# Designing a minibinder for the endoribonuclease YbeY

The target is endoribonuclease YbeY from Halorhodospira halophila.

Target sequence: MSELELAFQHVAGASAPEAERVQAWLEPVFEAHGRGGELTVRIVDEDESRALNRDYRGRDKPTNVLSFPCELPPGLPAEAAQILGDLVVCAPVVAREAAEQGKPEADHWAHMLVHGALHLLGYDHEDPAQAERMEAEERRILAALGVPDPYQER

Starting binder sequence: SLREELNEYAKYQLERFAKTTGMTPEEFVEKMVEFVKSGFKDEEIYEELSSKLSERDRIILFLMIEYVEMLLKKR

The predicted pose of the binder on its target:
């Protein structure tokens, strides 16, 4: 059994799920991929999210989740890494998106964290085949967590 | 600059560590370089870099110092 060790950090006054719930949402992602290790989840405000999104993604606006896969030491095979990376989640954006989409905030948190964690494992959606694989994995994991399909028909 | 040669993950962590320790990112990199040039022996520099970091972040810090060493050898 792969073990996930979560470091949970958040900006004072940010509304976010408790660390235990975040752990429970993330464990199946890493178990399904035979991965364990240290993962940091940082809950940030819009100003920090905007700065990071601008500096690392070229978009001068806050975003829901940013993923920073560990790249240290450079060239280490991913399966040998002790550190999985960091997820940076902007709590105000998650709350706003959940309200706009008419879904429970907890469901949107679960989706954003699973989505970000899959990015840490190397999933991407640069082309349709990659997108299909990533969305299928998201649906499978979220279904096991009791979270409705975020890509359901409208 | 050496800061600009860092990969994305290292740049992100550098900015966090610099903020936590009250340094600019440039100052933090300079201290890492000084530590490498001391042969990983200057305990006062290592204390400046590490003393305010969590145990987990100290693991990341050491990996970053090794990365800086590797980059210096390529020069």
């Amino acid at each position: 059994m792969s073990e996930l060790e979560l470091a949970f950090q958040h900006v004072a006054g940010a509304s976010a799920p408790e660390a235990e719930r975040v752990q429970a949402w993330l464990e199946p992602v890493f178990e399904a991929h035979g991965r364990g290790g240290e993962l940091t989840v940082r809950i940030v405000d819009e100003d920090e999210s905007r700065a990071l999104n601008r500096d690392y993604r070229g978009r001068d606006k806050p975003t829901n989740v940013l993923s920073f896969p560990c790249e240290l030491p450079p060239g280490l095979p991913a399966e040998a890494a002790q550190i999985l990376g960091d997820l940076v989640v902007c709590a105000p954006v998650v709350a706003r998106e959940a309200a706009e989409q008419g879904k429970p905030e907890a469901d949107h948190w679960a989706h954003m964290l699973v989505h970000g964690a899959l990015h840490l494992l190397g999933y991407d959606h640069e082309d349709p085949a990659q997108a299909e694989r990533m969305e299928a994995e998201e649906r499978r994991i979220l279904a096991a967590l009791g979270v409705p399909d975020p890509y359901q028909e409208r | 600059s050496l800061r600009e040669e860092l990969n994305e993950y290292a740049k992100y962590q550098l900015e966090r560590f610099a903020k936590t320790t009250g340094m600019t990112p440039e100052e933090f990199v300079e201290k890492m370089v000084e530590f490498v040039k001391s042969g990983f022996k200057d305990e006062e520099i290592y204390e400046e870099l590490s003393s305010k970091l969590s145990e987990r972040d100290r693991i990341i810090l050491f990996l970053m110092i090794e990365y800086v060493e590797m980059l210096l050898k390529k020069r």

All structures and binding effects described here come from computation rather than measurement.

## Helix 4 and the target's strands

In round 1, bearing V29L+R56I+E66A, the binder is predicted to bind more strongly than the starting design. The binder's R56 forms a salt bridge with target E38; isoleucine gives this up but lies against both E38 and A7. Also on helix 4, the new A66 meets target P77, plausibly a better partner for a methyl group than for a charge. Position 29, on helix 2, stays off the interface. No replacement can take sole credit, and all are carried into the template, the best design so far.

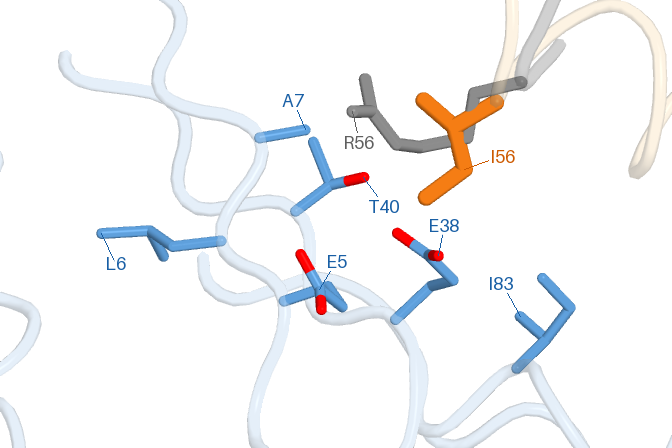
R56I near target A7 and E38, with the old side chain gray, the new one orange and target residues blue. In every panel, a dashed line is a polar contact in that particular model; only those that persist from model to model count as bonds in the text.

## Helix 1 and the aromatic patch

In round 2, the E8L+Y9E variant is predicted to engage the target far less strongly than the template, and no reliable binding position emerges. The template's E8 pairs with target R57, while its Y9 covers target F68, P69, C70 and L72. Putting a carboxylate on that largely nonpolar patch is probably costly, although E8L may contribute.

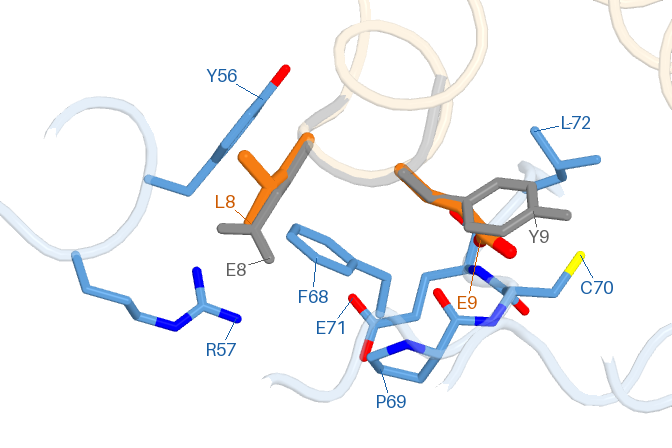
Y9E and E8L overlaid on the template's pose, near target R57, F68 and L72.

For binding, Y12R+Q13A+R16L in round 3 presumably makes the binder far inferior, again leaving its placement uncertain. The template's Y12 nestles among target L52, Y56, F68 and V88, and its Y12, Q13 and R16 all make polar contacts with target D86. The replacements remove both the ring and much of that polar network.

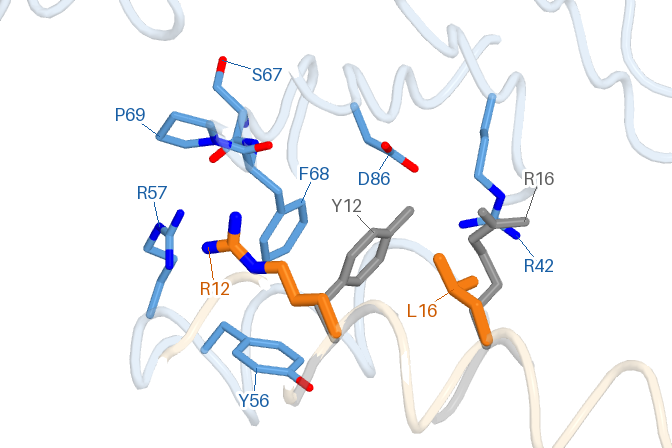
Y12R and R16L overlaid on the template's pose, near target R42, F68 and D86.

In round 4, the E8N+Q13S variant's engagement likely fades sharply, with no convincing complex. Asparagine lacks the charge that pairs the binder's E8 with target R57, and serine may be too short to inherit Q13's hydrogen bond to target D86.

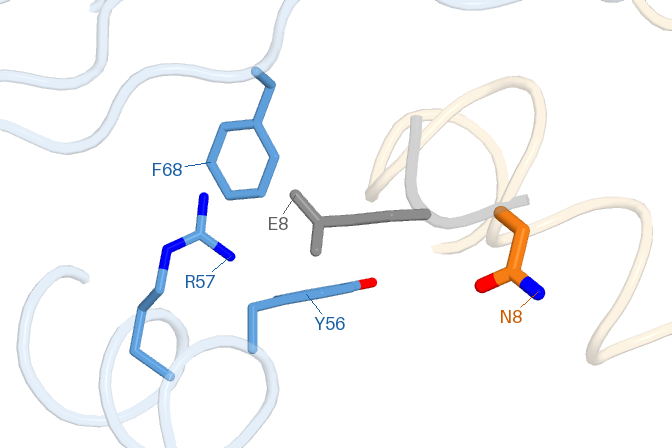
E8N overlaid on the template's pose, beside target Y56, R57 and F68.

## Position 59 and the neighboring helix 1 face

In round 5, E44K+I59K appears to improve predicted binding, and it becomes the template. The binder's I59 only grazes the target, whereas lysine reaches target E38 and forms a salt bridge, giving that acid a positive partner again. Position 44, on helix 3, makes no lasting contact, so K59 is the likelier contributor. Elsewhere, binder K19 pairs with target E48, and binder Y12 gives up its side-chain hydrogen bonds.

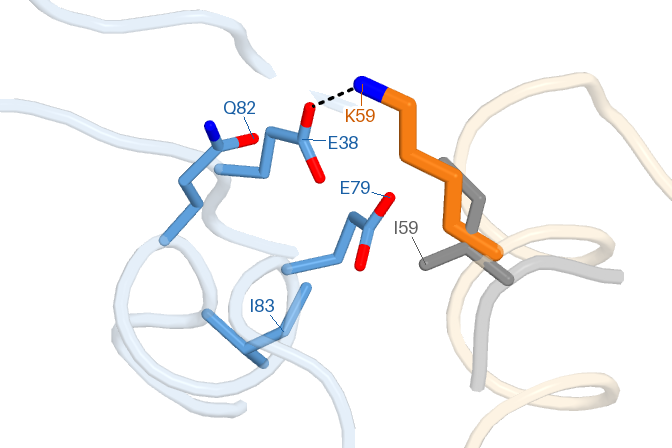
I59K among target E38, E79, Q82 and I83.

Round 6 assesses Y12H+K59A; the modelled binder underperforms the template by a wide margin. Histidine retains target L52 and F68 but, being smaller and more polar than tyrosine, no longer packs against target Y56, D86 or V88. Alanine forfeits the bridge to target E38. Either loss could matter.

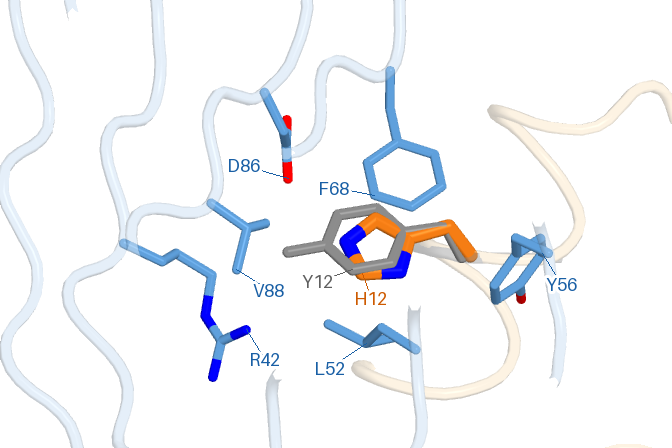
Y12H among target L52, Y56, F68, D86 and V88.

Bearing K11I+Q13Y in round 7, the binder is expected to bind far less strongly, and it finds no dependable position. Its K11 only brushes target Y56, so suspicion falls on position 13, where a bulky ring replaces the flexible hydrogen-bond donor to target D86.

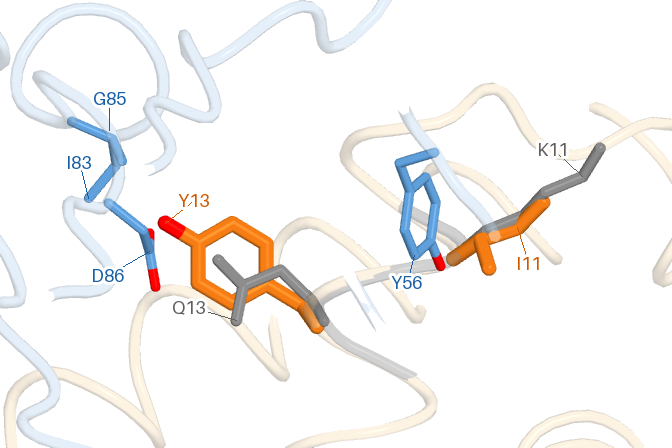
Q13Y and K11I overlaid on the template's pose, near target Y56 and D86.

In round 8, the Y9F+Y12F+K59L variant is computed to engage the target far less strongly than the template. Both phenylalanines keep the tyrosines' contacts, while leucine leaves target E38 for E79, Q82 and I83. The lost salt bridge is the most visible explanation, but a role for the missing hydroxyls cannot be excluded.

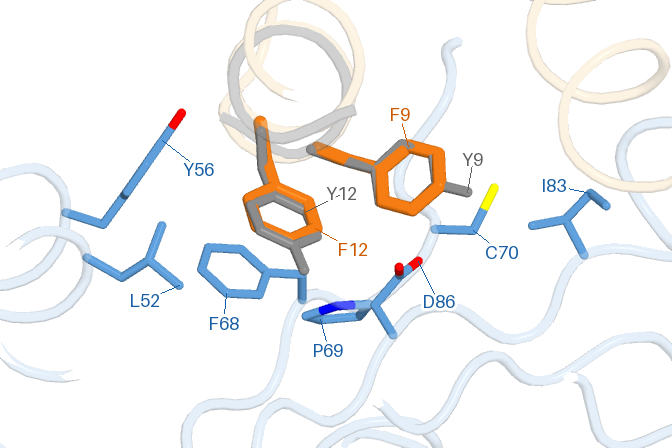
Y9F and Y12F beside target L52, Y56, F68 and P69.

## The rim and the target's loop

F62Q+A66M, in round 9, presumably leaves binding on par with the template, which is retained. On helix 4, glutamine loses the contact F62 makes with target P77, while the longer methionine gains one. The effects may cancel, or this edge may matter little.

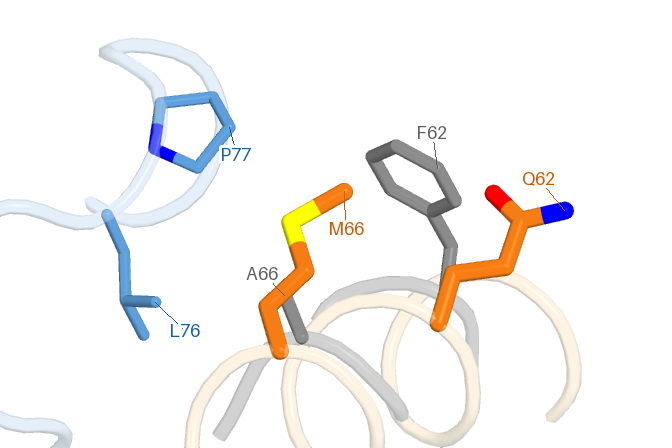
A66M and F62Q beside target L76 and P77.

In round 10, the E8R+I60L variant's engagement likely fades markedly. Arginine keeps target Y56 but loses F68, and it puts a positive charge where glutamate paired with target R57, so repulsion is plausible. Meanwhile, leucine at binder position 60 slips off target I83 and only skims L72.

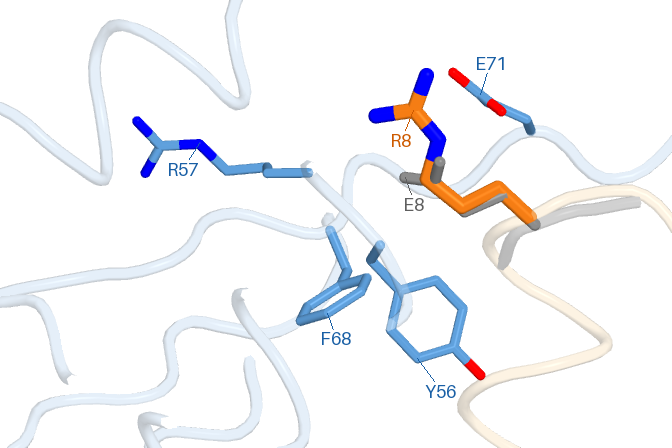
E8R near target Y56, R57 and F68.

In round 11, N7S+K19I+K59I appears to impair predicted binding. Serine, in the loop before helix 1, preserves asparagine's hydrogen bond to the backbone of target E71. The isoleucines, however, abandon the salt bridges from binder K19 to target E48 and from K59 to target E38. The former also vanishes in round 9 without evident cost, making K59 the stronger suspect.

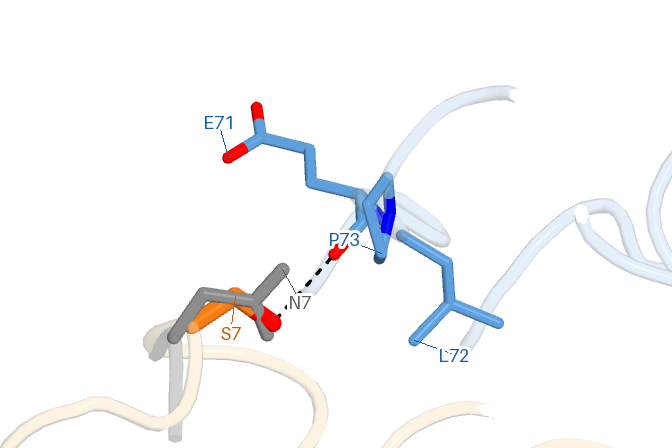
N7S beside target E71, L72 and P73.

## The pocket and the surroundings of target D86

Round 12 assesses Y12L+R16K; the computed complex underperforms the template. Leucine keeps target Y56, F68 and D86 but falls short of L52 and V88, suggesting an underfilled pocket. Lysine preserves the salt bridge from binder position 16 to target D86 while losing arginine's hydrogen bond to target Q9.

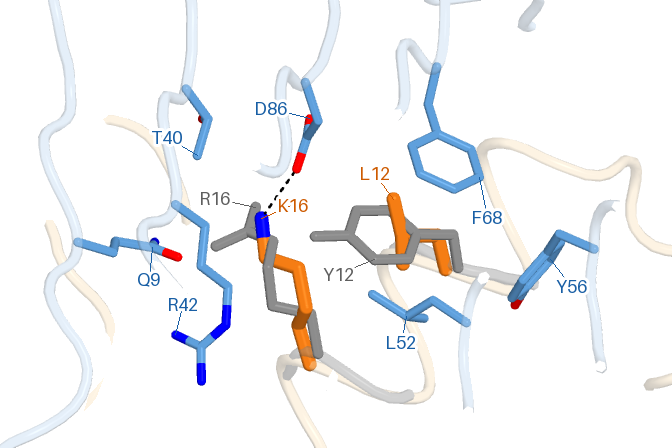
Y12L and R16K near target Q9, L52, F68 and D86.

Bearing K11M+Y12N+R16H in round 13, the binder is predicted to bind far less strongly, with no trustworthy placement. Small, polar asparagine is probably a poor substitute for the ring between target L52 and F68, and mostly neutral histidine is unlikely to sustain R16's bridge to target D86. The binder's K11 has little contact to lose.

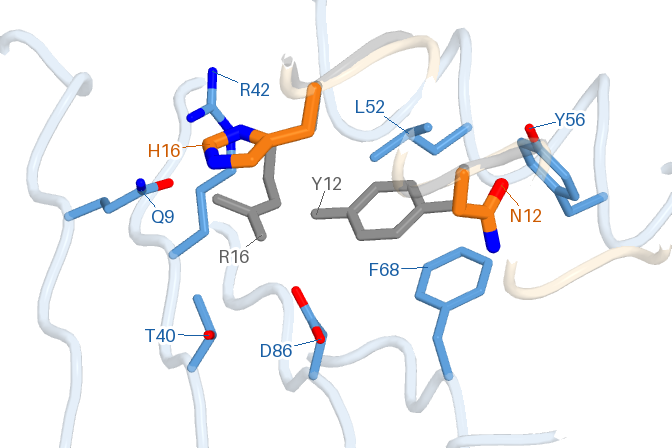
Y12N and R16H overlaid on the template's pose, near target L52, F68 and D86.

In round 14, the Q13K+D57H variant is predicted to engage the target more strongly and becomes the template. Lysine rests against target D86 and turns glutamine's hydrogen bond into a salt bridge, while binder R16 switches from D86 to target E48. On helix 4, histidine hydrogen-bonds to target T40, whereas aspartate bonded to target Q9. Gaining a positive charge and shedding a negative one probably suits this acidic region, though their contributions cannot be separated.

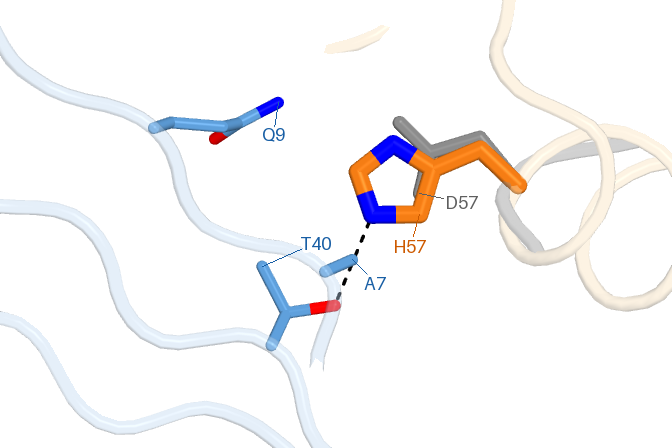
D57H beside target A7, Q9 and T40.

## Side-chain size along helices 1 and 4

In round 15, Y9Q+I56W presumably makes the binder far inferior to the template, and no credible complex forms. Glutamine removes the ring spread over target F68, P69, C70, L72 and G85. Tryptophan may also be too large for the spot that binder I56 occupies against target E5, A7 and E38.

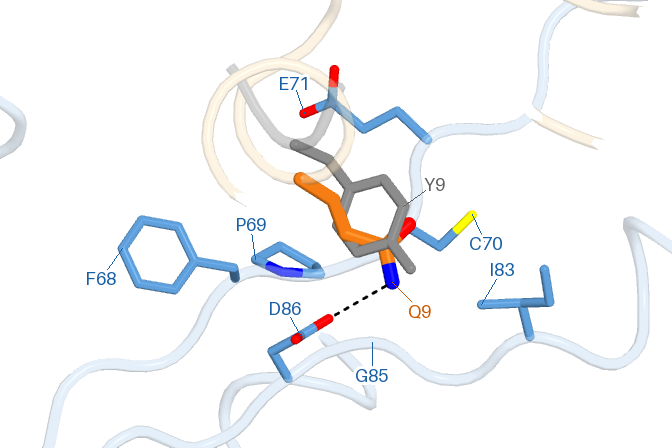
Y9Q near target F68, P69, C70 and G85.

In round 16, the Y12L+K13R variant's engagement likely fades. Arginine keeps the salt bridge to target D86, though not lysine's packing, and leucine again misses target L52 and V88. The same loss in round 12 points to Y12L as the common cause.

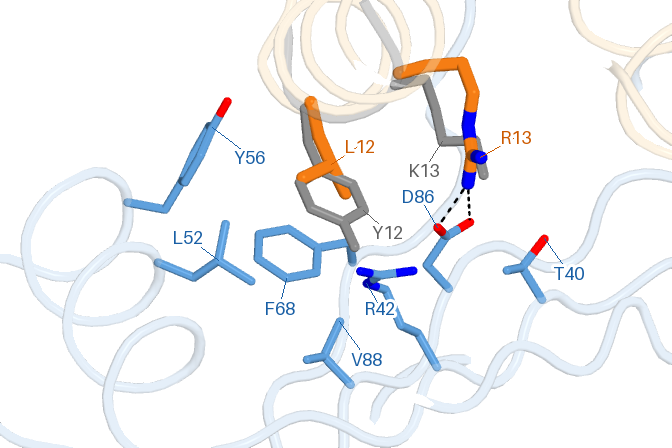
Y12L and K13R among target L52, F68, D86 and V88.

In round 17, Y9W+E15H appears to have little effect on predicted binding, so the template stands. Tryptophan covers much the same patch as tyrosine, adding contact with target I83 and a hydrogen bond to target D86. Histidine loses the hydrogen bond and packing between binder E15 and target Y56. A larger ring seems tolerated at position 9, though gain and loss may offset each other.

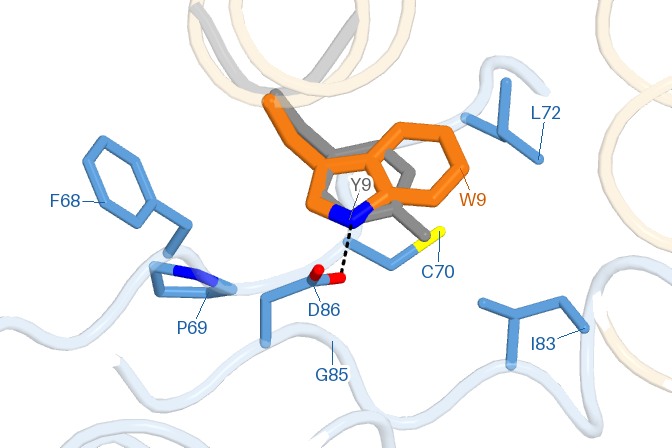
Y9W beside target F68, L72, I83 and D86.

Round 18 assesses E8T+E15I; the modelled binder performs like the template, which is kept. Threonine still lies against target Y56 and F68 but has no bridge to target R57. Isoleucine only grazes target Y56, and the hydrogen bonds to it from binder E15 and the Y12 backbone disappear. These polar contacts therefore look dispensable, and the lost bridge alone is unlikely to explain rounds 2, 4 and 10.

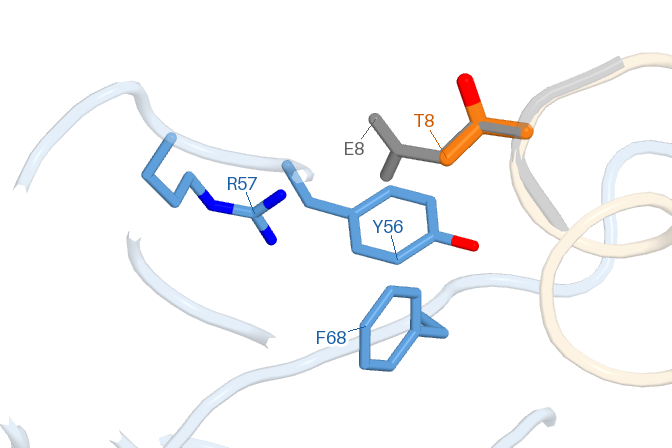
E8T beside target Y56, R57 and F68.

Bearing K11V+I60L+A66R in round 19, the binder is expected to bind less strongly. Valine brushes target Y56 as lysine does, leucine keeps target I83, and arginine reaches target P77. Elsewhere, binder E8 loses target F68 and binder R16 stops packing against target R42, but the contacts offer no clear explanation.

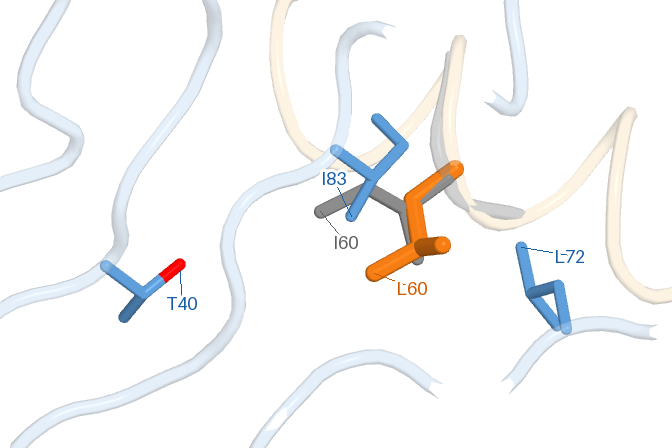
I60L near target T40, L72 and I83.

## What YbeY wants from a binder

The best design is the round 14 template, which carries Q13K, V29L, E44K, R56I, D57H, I59K and E66A. It is predicted to bind far better than the starting design, with a confidently modelled interface.

Final binder sequence: SLREELNEYAKYKLERFAKTTGMTPEEFLEKMVEFVKSGFKDEKIYEELSSKLSEIHRKILFLMIAYVEMLLKKR

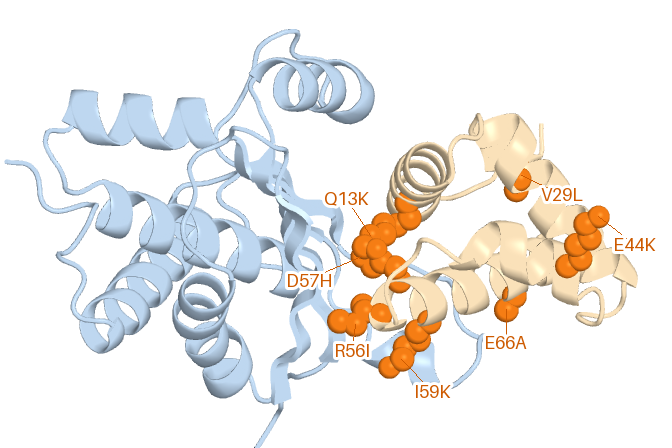
The final complex, with the target pale blue, the binder pale orange and side chains that differ from the start as orange spheres.

The predictions favor aromatic anchors on the binder's helix 1: tyrosine or tryptophan at position 9, over target F68 to L72, and tyrosine at position 12, reaching target L52 and V88. They also favor positive charges facing the target's acids, with binder K13 at D86, R16 at E48 and K59 at E38. On helix 4, the favored design sets I56 against target A7, H57 at T40 and I60 against I83, while its L63, Y67 and M70, never varied, line the target's stretch from L72 to I83.

Binder positions 8, 15, 62 and 66 seem to allow some latitude, although position 8 fares well only as glutamate or threonine, both of which keep target F68. The predictions argue against nonaromatic residues at 9, smaller ones at 12, alanine, serine or tyrosine at 13, and an uncharged side chain replacing K59. Because every replacement is tested in combination, these preferences remain inferences, best supported where the same loss recurs.